# Side-chain chemistry of a nanobody against a scytalone dehydratase-like protein

A surface that mixes oily side chains with charged ones poses a chemical problem: a binder must cover the former without stranding the latter away from water. This site offered such a mixture, mostly on loops. It belonged to a scytalone dehydratase-like domain-containing protein from the leotiomyceta, and the sequence may represent just one domain.

Target: MVAPKQPAPEDVIGCQAAMFEWAESYDTKDWDRFLRNAAPTLHIDYRAFMDKYWEAIPREEFIEMVKDPGFLGNPRVKSQHFVGVSKFEQEAEDYIIGTHQMRVTHQRYKDDDLTEVQRRGHASGNSTVHYRKIDGIWKWAGLLPGIRWKEHEFDKIFYTYD

Starting nanobody: DVQLQASGGGSVQAGGSLRLSCVASQNVSNFFRIGWYRQVPGSQRERVALIFFKIPYYAGSVEGRFTISRDNAKNSIYLQMNNLKPEDSAVYYCRAKDSGDYWGQGTQVTVSS

A model of the two together, with the target as the first chain:
């Protein structure tokens, strides 16, 4: 008997729902929504971004980075996390790894009324996401970002001196 | 908790160079935001340079003259200051941020004409 290498369809749907909740929480800056969807500890591989790897960072500590006013907490920066075709692989009964085609767009505005665009910057790539099943529900449980290329002023989106 | 110790300040003539150092009590890769700020007495503290994740940013007044860097092996953050001007005279503070927000004690830079 050959064991399946793919997760069951209902588990894939659960992971897709968790990925949607993660993307939506970022794009609407709804950090409570992130916390409700996140596992209590997260596997975060930011070695490409800051030479740092966390096997199990508490979700509350992780989101403080993301919601910093100098990052995605900046009310003048809108983002859209487009998630494309994905591949899912079973690691354990309660643990799935997803690989996601992604493009993240950013638009920074001059003022808090969000009318005049100051900068645009986008990133395209492939991200690896960890999912854990907790009390019957698949939760977002980790990330290895993978940027293949950047467009326009991506590196200046979060710059606060201009 | 996290402690930052800044050093490398001093007096220099205009056109000269200085290198500031900031030693952290933890691995500097723990911080998603590290940087240098400066303050002239009677003014607000202003941002000079920072690294956000791995991307450096500079104030317009120092771009092209200053370079921020870090050395994870030495738990250190540096500011190389070239072509110094009298306007660069200030107390320089390093800053590091994770879920907390940490400041060094400052180091004086004085640039004479």
């Amino acid at each position: 008997m050959v064991a399946p290498k793919q997760p069951a369809p209902e588990d894939v749907i659960g992971c897709q729902a968790a990925m949607f909740e993660w993307a939506e929480s970022y794009d609407t800056k709804d950090w409570d929504r992130f916390l409700r969807n996140a596992a209590p500890t997260l596997h975060i591989d930011y070695r490409a971004f800051m030479d740092k790897y966390w096997e199990a960072i508490p979700r509350e500590e992780f989101i403080e980075m993301v919601k910093d006013p100098g990052f995605l907490g900046n009310p003048r920066v809108k983002s859209q996390h487009f998630v494309g075709v994905s591949k899912f692989e079973q690691e354990a009964e309660d643990y799935i790894i997803g690989t996601h085609q992604m493009r993240v767009t950013h638009q920074r505005y001059k003022d808090d009324d969000l009318t005049e665009v100051q900068r645009r910057g986008h990133a395209s790539g492939n991200s690896t996401v960890h999912y854990r099943k907790i009390d019957g529900i698949w939760k977002w449980a980790g990330l290895l970002p993978g940027i293949r290329w950047k467009e326009h002023e991506f590196d200046k989106i979060f710059y606060t001196y201009d | 908790d996290v402690q930052l110790q800044a050093s490398g300040g001093g007096s220099v003539q205009a056109g000269g160079s200085l290198r500031l150092s900031c030693v952290a009590s933890q691995n500097v890769s723990n911080f998603f935001r590290i940087g240098w700020y400066r303050q002239v007495p009677g003014s607000q503290r202003e941002r000079v340079a920072l690294i956000f994740f791995k991307i450096p940013y500079y104030a317009g007044s120092v771009e092209g003259r200053f370079t921020i860097s870090r050395d994870n092996a030495k738990n250190s953050i540096y500011l190389q200051m070239n072509n110094l001007k009298p306007e660069d005279s200030a107390v320089y503070y390093c800053r590091a941020k994770d879920s907390g927000d940490y400041w060094g004690q400052g180091t004086q830079v004085t640039v004479s004409s």

All structures and binding effects here were model predictions, not experimental findings. Residues were numbered sequentially along each chain, without an antibody scheme. Each mutant was made from, and compared with, the template, meaning the best design so far.

## p.Ile55Thr

This mutant was predicted to bind far more weakly than the template. The binder's Ile55, in CDR2, had rested against target Asp155. With the smaller, more polar threonine, no reliable binding pose emerged, so the cause remained uncertain.

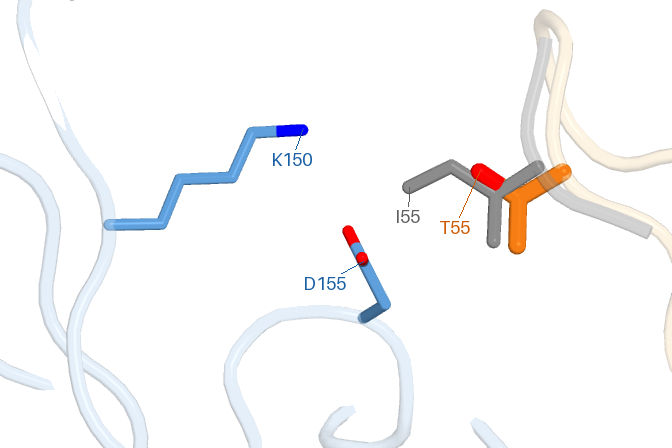
Position 55 carries p.Ile55Thr near target Lys150 and Asp155, with the old side chain gray, the new one orange and target residues blue. Here and below, any dashes link polar atoms that lie close in one sampled model; the text follows the consensus of the predictions, so the two can differ.

## p.Phe53His/p.Ser99Lys

These replacements made the binder's predicted binding much worse. Its Phe53 in CDR2 had nestled among target Tyr46, Phe49, Met50 and Phe71, while its Ser99 in CDR3 only grazed target Glu64. The mutant could not be placed confidently. Polar histidine may have suited that oily cluster poorly, but neither replacement was tested alone.

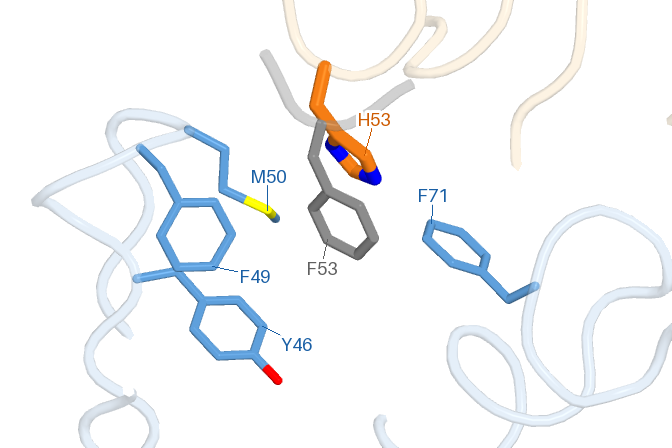
The p.Phe53His replacement is shown with target Tyr46, Phe49, Met50 and Phe71.

## p.Asn30Arg/p.Tyr58Phe

In the computational screen, this pair greatly weakened binding. The binder's Asn30 in CDR1 had hydrogen-bonded to target Lys52, and its Tyr58 in CDR2 had made a backbone hydrogen bond to target Tyr159. No dependable pose remained. Arginine might have repelled the lysine, whereas phenylalanine could in principle have kept a backbone bond.

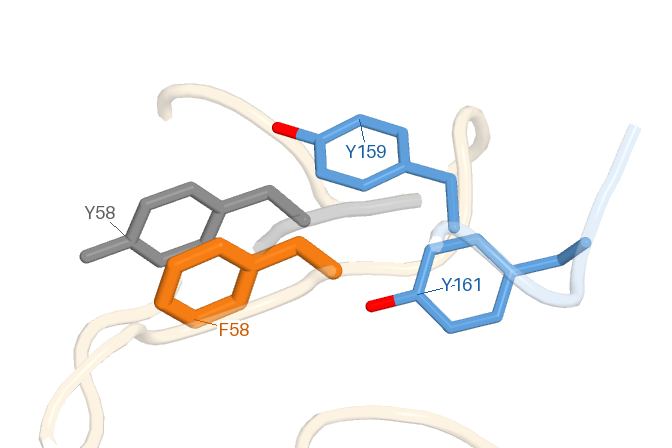
The p.Tyr58Phe replacement appears beside target Tyr159 and Tyr161.

## p.Arg33Glu/p.Ile55Thr

This mutant was expected to bind about as strongly as the template. The binder's Arg33 in CDR1 had only brushed target Asp68, Gly70 and Thr160, and glutamate put a like charge near that aspartate. Binder Thr55 made no lasting contact, and framework Arg70 lost its hold on target Met50. Glu33 apparently offset the cost of Thr55.

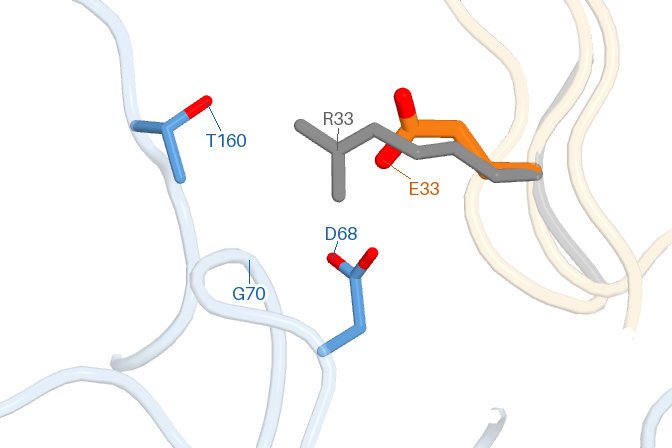
The p.Arg33Glu replacement is drawn with target Asp68, Gly70 and Thr160.

## p.Arg33Glu

Alone, this replacement improved predicted binding, and the mutant became the template. The binder's Glu33 again lay near target Asp68, so charge pairing could not explain the gain. Elsewhere, binder Arg47 and Ser99 gained contacts with target Tyr159 and Glu61, respectively, while binder contacts with target Asp51, Thr160 and Tyr161 were lost. Removing arginine may have mattered more than adding glutamate.

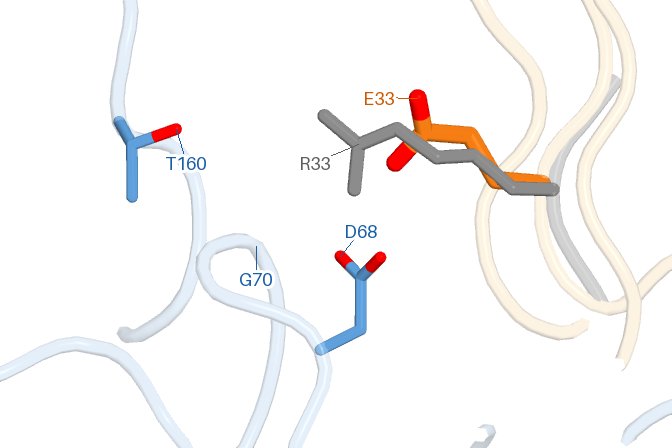
Target Asp68, Gly70 and Thr160 accompany the single replacement p.Arg33Glu.

## p.Phe32Trp/p.Phe52Thr

The calculations indicated that this pair sharply weakened binding. The binder's Trp32 in CDR1 kept the phenylalanine's contacts with target Met50, Met65 and Asp68. In CDR2, however, Thr52 lost those with target Gly70, Phe71 and Phe158, and neighbouring Phe53 left target Tyr46. Losing the ring at position 52 was the likelier cause, though it was not isolated.

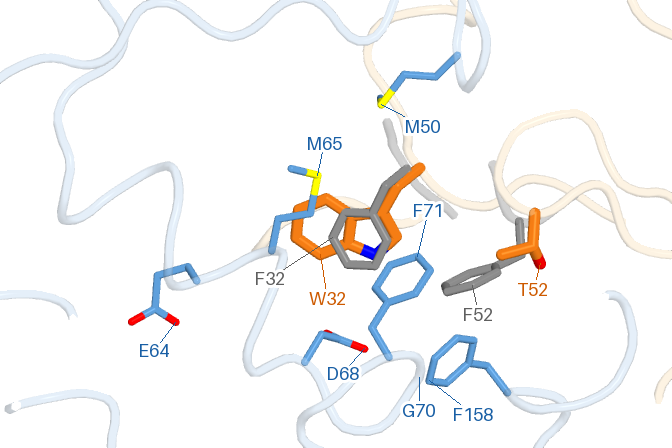
The p.Phe32Trp/p.Phe52Thr pair is shown with target Met50, Glu64, Met65, Asp68, Gly70, Phe71 and Phe158.

## p.Phe31Ile

This mutant was modelled as a far weaker binder than the template and had no convincing pose. The binder's Phe31 had scarcely reached target Met50, so the contacts did not explain the loss. Its ring may have supported the shape of CDR1.

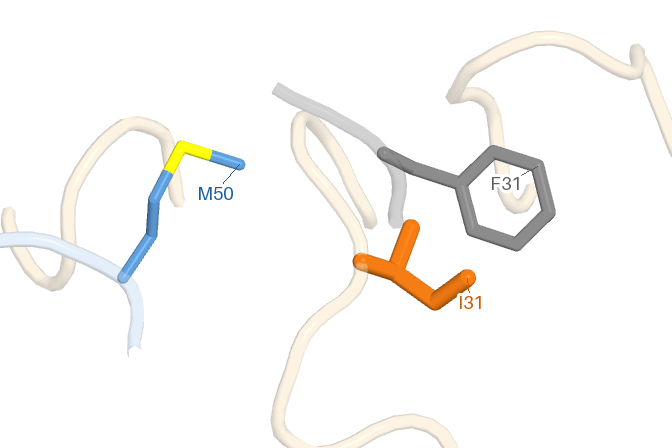
The p.Phe31Ile replacement appears next to target Met50.

## p.Lys54Tyr/p.Ile55Arg

These CDR2 replacements made computed binding much worse, leaving the pose unresolved. The binder's Lys54 had lain against target Phe49 and Met50 and formed a salt bridge with target Asp51, which tyrosine could not reproduce. Arginine in place of binder Ile55 might have paired with target Asp155, but evidently did not rescue the mutant.

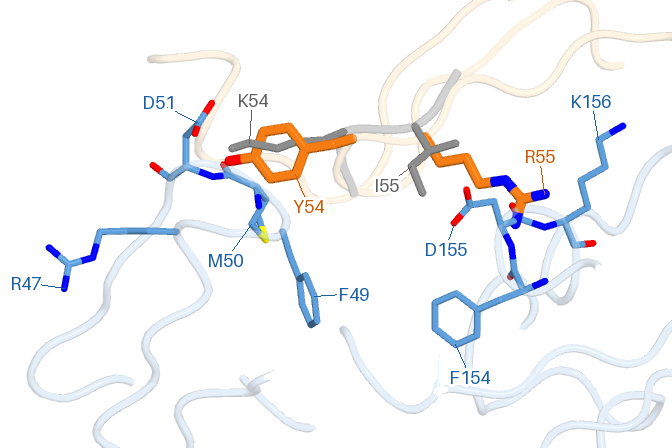
The p.Lys54Tyr/p.Ile55Arg mutant is laid onto the earlier design's pose, with target Arg47, Phe49, Met50, Asp51, Phe154, Asp155 and Lys156.

## p.Asn30Pro/p.Tyr58Arg

The screen predicted a large drop in binding for this pair, with no trustworthy pose. Proline removed the binder's Asn30 amide, the partner of target Lys52, and would have constrained CDR1. Binder Tyr58 had no persistent target contact in this template, but its replacement could still have contributed.

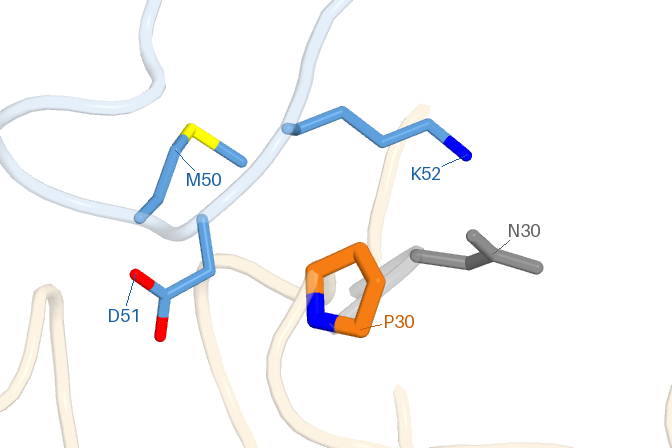
The p.Asn30Pro replacement is drawn with target Met50, Asp51 and Lys52.

## p.Tyr57His/p.Asp101Ser

This mutant was predicted to bind more strongly than the template and succeeded it. The binder's His57 in CDR2 kept the tyrosine's hydrogen bond to the target Asp155 backbone and its packing against target Tyr159, while trading packing on Asp155 for target Tyr161. Binder position 101, in CDR3, had no stable contact before or after. Binder Ser29 regained target Asp51, and the like-charge encounter with target Asp68 disappeared. The smaller ring perhaps fitted better, but the credit could not be divided.

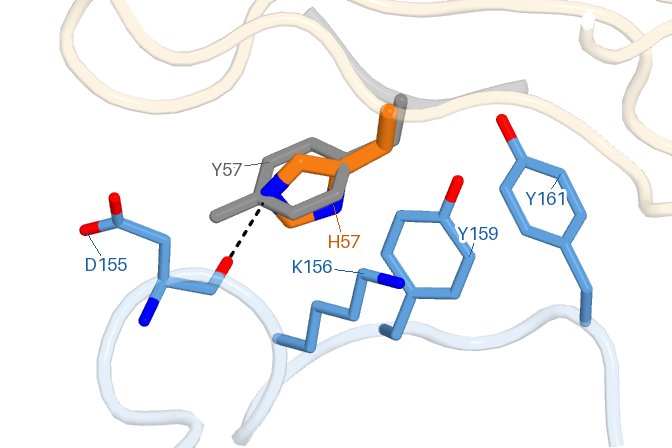
The p.Tyr57His replacement is shown with target Asp155, Lys156, Tyr159 and Tyr161.

## p.Ala59Met

This replacement made little difference to expected binding and was not kept. Both alanine and methionine at this CDR2 position touched target Tyr161, and the longer side chain found no new partner.

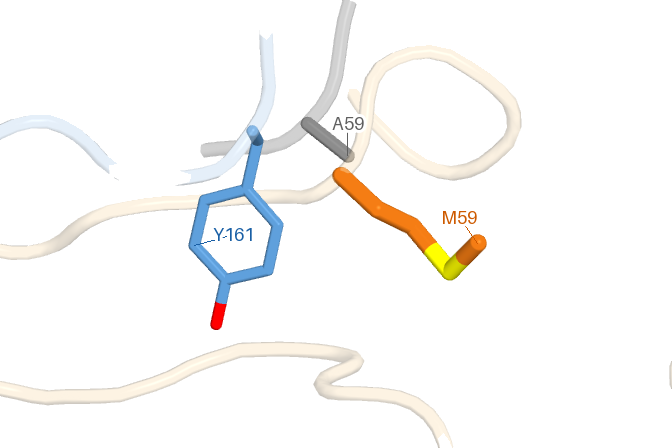
The p.Ala59Met replacement appears beside target Tyr161.

## p.Asn30Leu/p.Lys54Tyr

In the calculations, this pair severely weakened binding and left no credible pose. Leucine could not supply the binder's hydrogen bond to target Lys52. Tyrosine removed the charge of binder Lys54, which had paired with target Asp51 and also hydrogen-bonded to the target Arg47 backbone. Either loss could have been responsible.

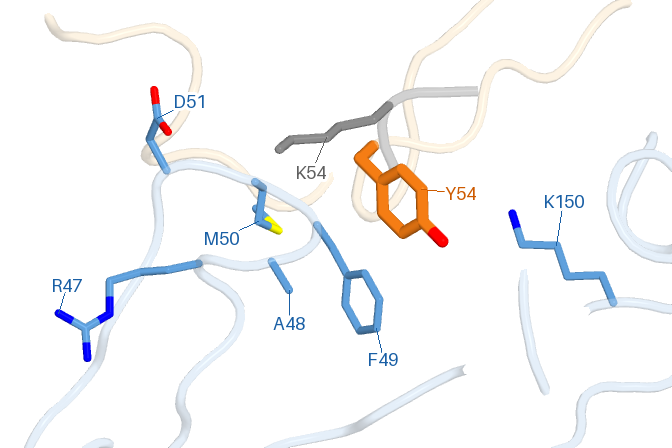
The p.Lys54Tyr replacement is drawn with target Arg47, Ala48, Phe49, Met50, Asp51 and Lys150.

## p.Glu33Phe/p.Asp98Gln

This mutant was computed to bind more strongly than the template and took its place. The binder's Glu33 had by then no regular partner, whereas Phe33 packed against target Tyr159. In CDR3, Gln98 gave up the aspartate's faint contact with target Met65. Binder framework residues Arg47 and Ala49 gained backbone hydrogen bonds to target Tyr161, although binder Lys54 lost some contacts. Aromatic packing plausibly helped, but Gln98 may also have contributed.

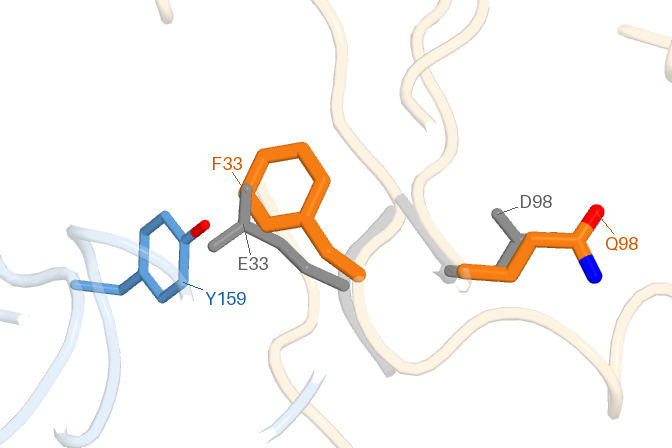
The p.Glu33Phe/p.Asp98Gln pair is shown with target Tyr159.

## p.Phe33Arg

Restoring arginine made predicted binding far worse. The binder's Arg33 hydrogen-bonded to the target Gly70 backbone instead of packing against target Tyr159. Binder Phe52 also lost that tyrosine, and binder Arg47 and Leu50 lost contacts with target Tyr161. The new hydrogen bond apparently could not repay the disruption around these tyrosines, consistent with the earlier benefit of removing arginine.

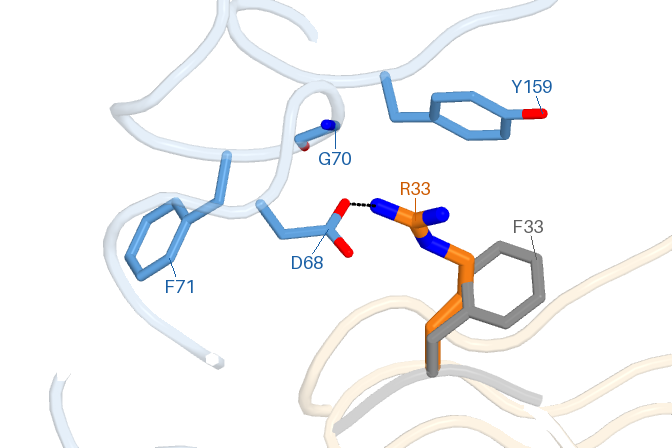
The p.Phe33Arg replacement appears with target Asp68, Gly70, Phe71 and Tyr159.

## p.Phe53Asn

The screen indicated that this replacement greatly weakened binding. The binder's Phe53 had contacted target Tyr46, Phe49, Met50, Met65 and Phe71, of which asparagine retained only Phe49. Binder Asn30 also lost target Lys52, and a new salt bridge from binder Arg95 to target Asp68 did not compensate. Like the histidine mutant, this suggested a need for a large nonpolar ring.

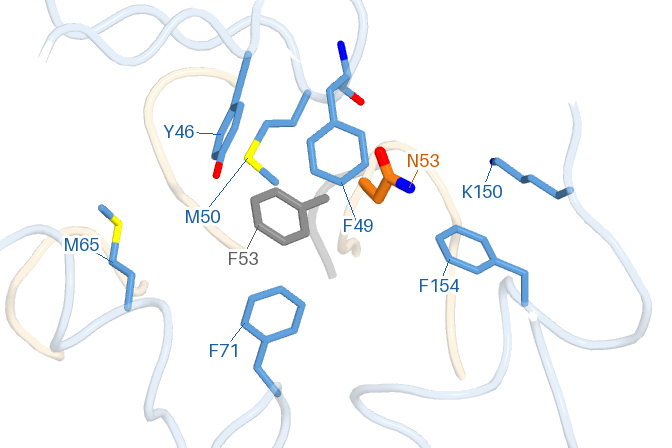
The p.Phe53Asn replacement is drawn with target Tyr46, Phe49, Met50, Met65, Phe71, Lys150 and Phe154.

## The final design

The best design carried p.Arg33Phe/p.Tyr57His/p.Asp98Gln/p.Asp101Ser relative to the start. It was predicted to bind far better, with a confidently modelled interface.

Final nanobody: DVQLQASGGGSVQAGGSLRLSCVASQNVSNFFFIGWYRQVPGSQRERVALIFFKIPHYAGSVEGRFTISRDNAKNSIYLQMNNLKPEDSAVYYCRAKQSGSYWGQGTQVTVSS

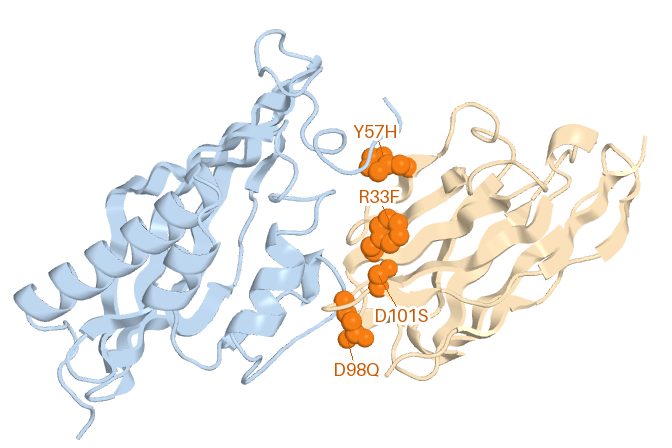
The whole final complex shows the target in pale blue, the binder in pale orange and side chains that differ from the start as orange spheres.

## What the predictions favored

The predictions favored aromatic cover for the target's oily surface: binder Phe53 against target Tyr46, Phe49, Met50, Met65 and Phe71, binder Phe32 on the methionines, and binder Phe52 against target Phe71, Phe158 and Tyr159. Binder Phe33, Arg47, Leu50 and His57 gathered around target Tyr159, and the histidine also hydrogen-bonded to the target backbone.

Charged target residues had complementary partners. Target Asp51 met binder Lys54, Arg70 and Asn72, target Lys52 met binder Asn30, and target Asp68 met binder Lys97.

The clearest things to avoid in the binder were arginine at position 33, a small polar residue at 53, and replacing Phe31 with isoleucine or Ile55 with threonine. Changes to Asn30, Phe52 and Lys54 also fared poorly, though only in pairs, while extra bulk at position 59 brought no predicted gain.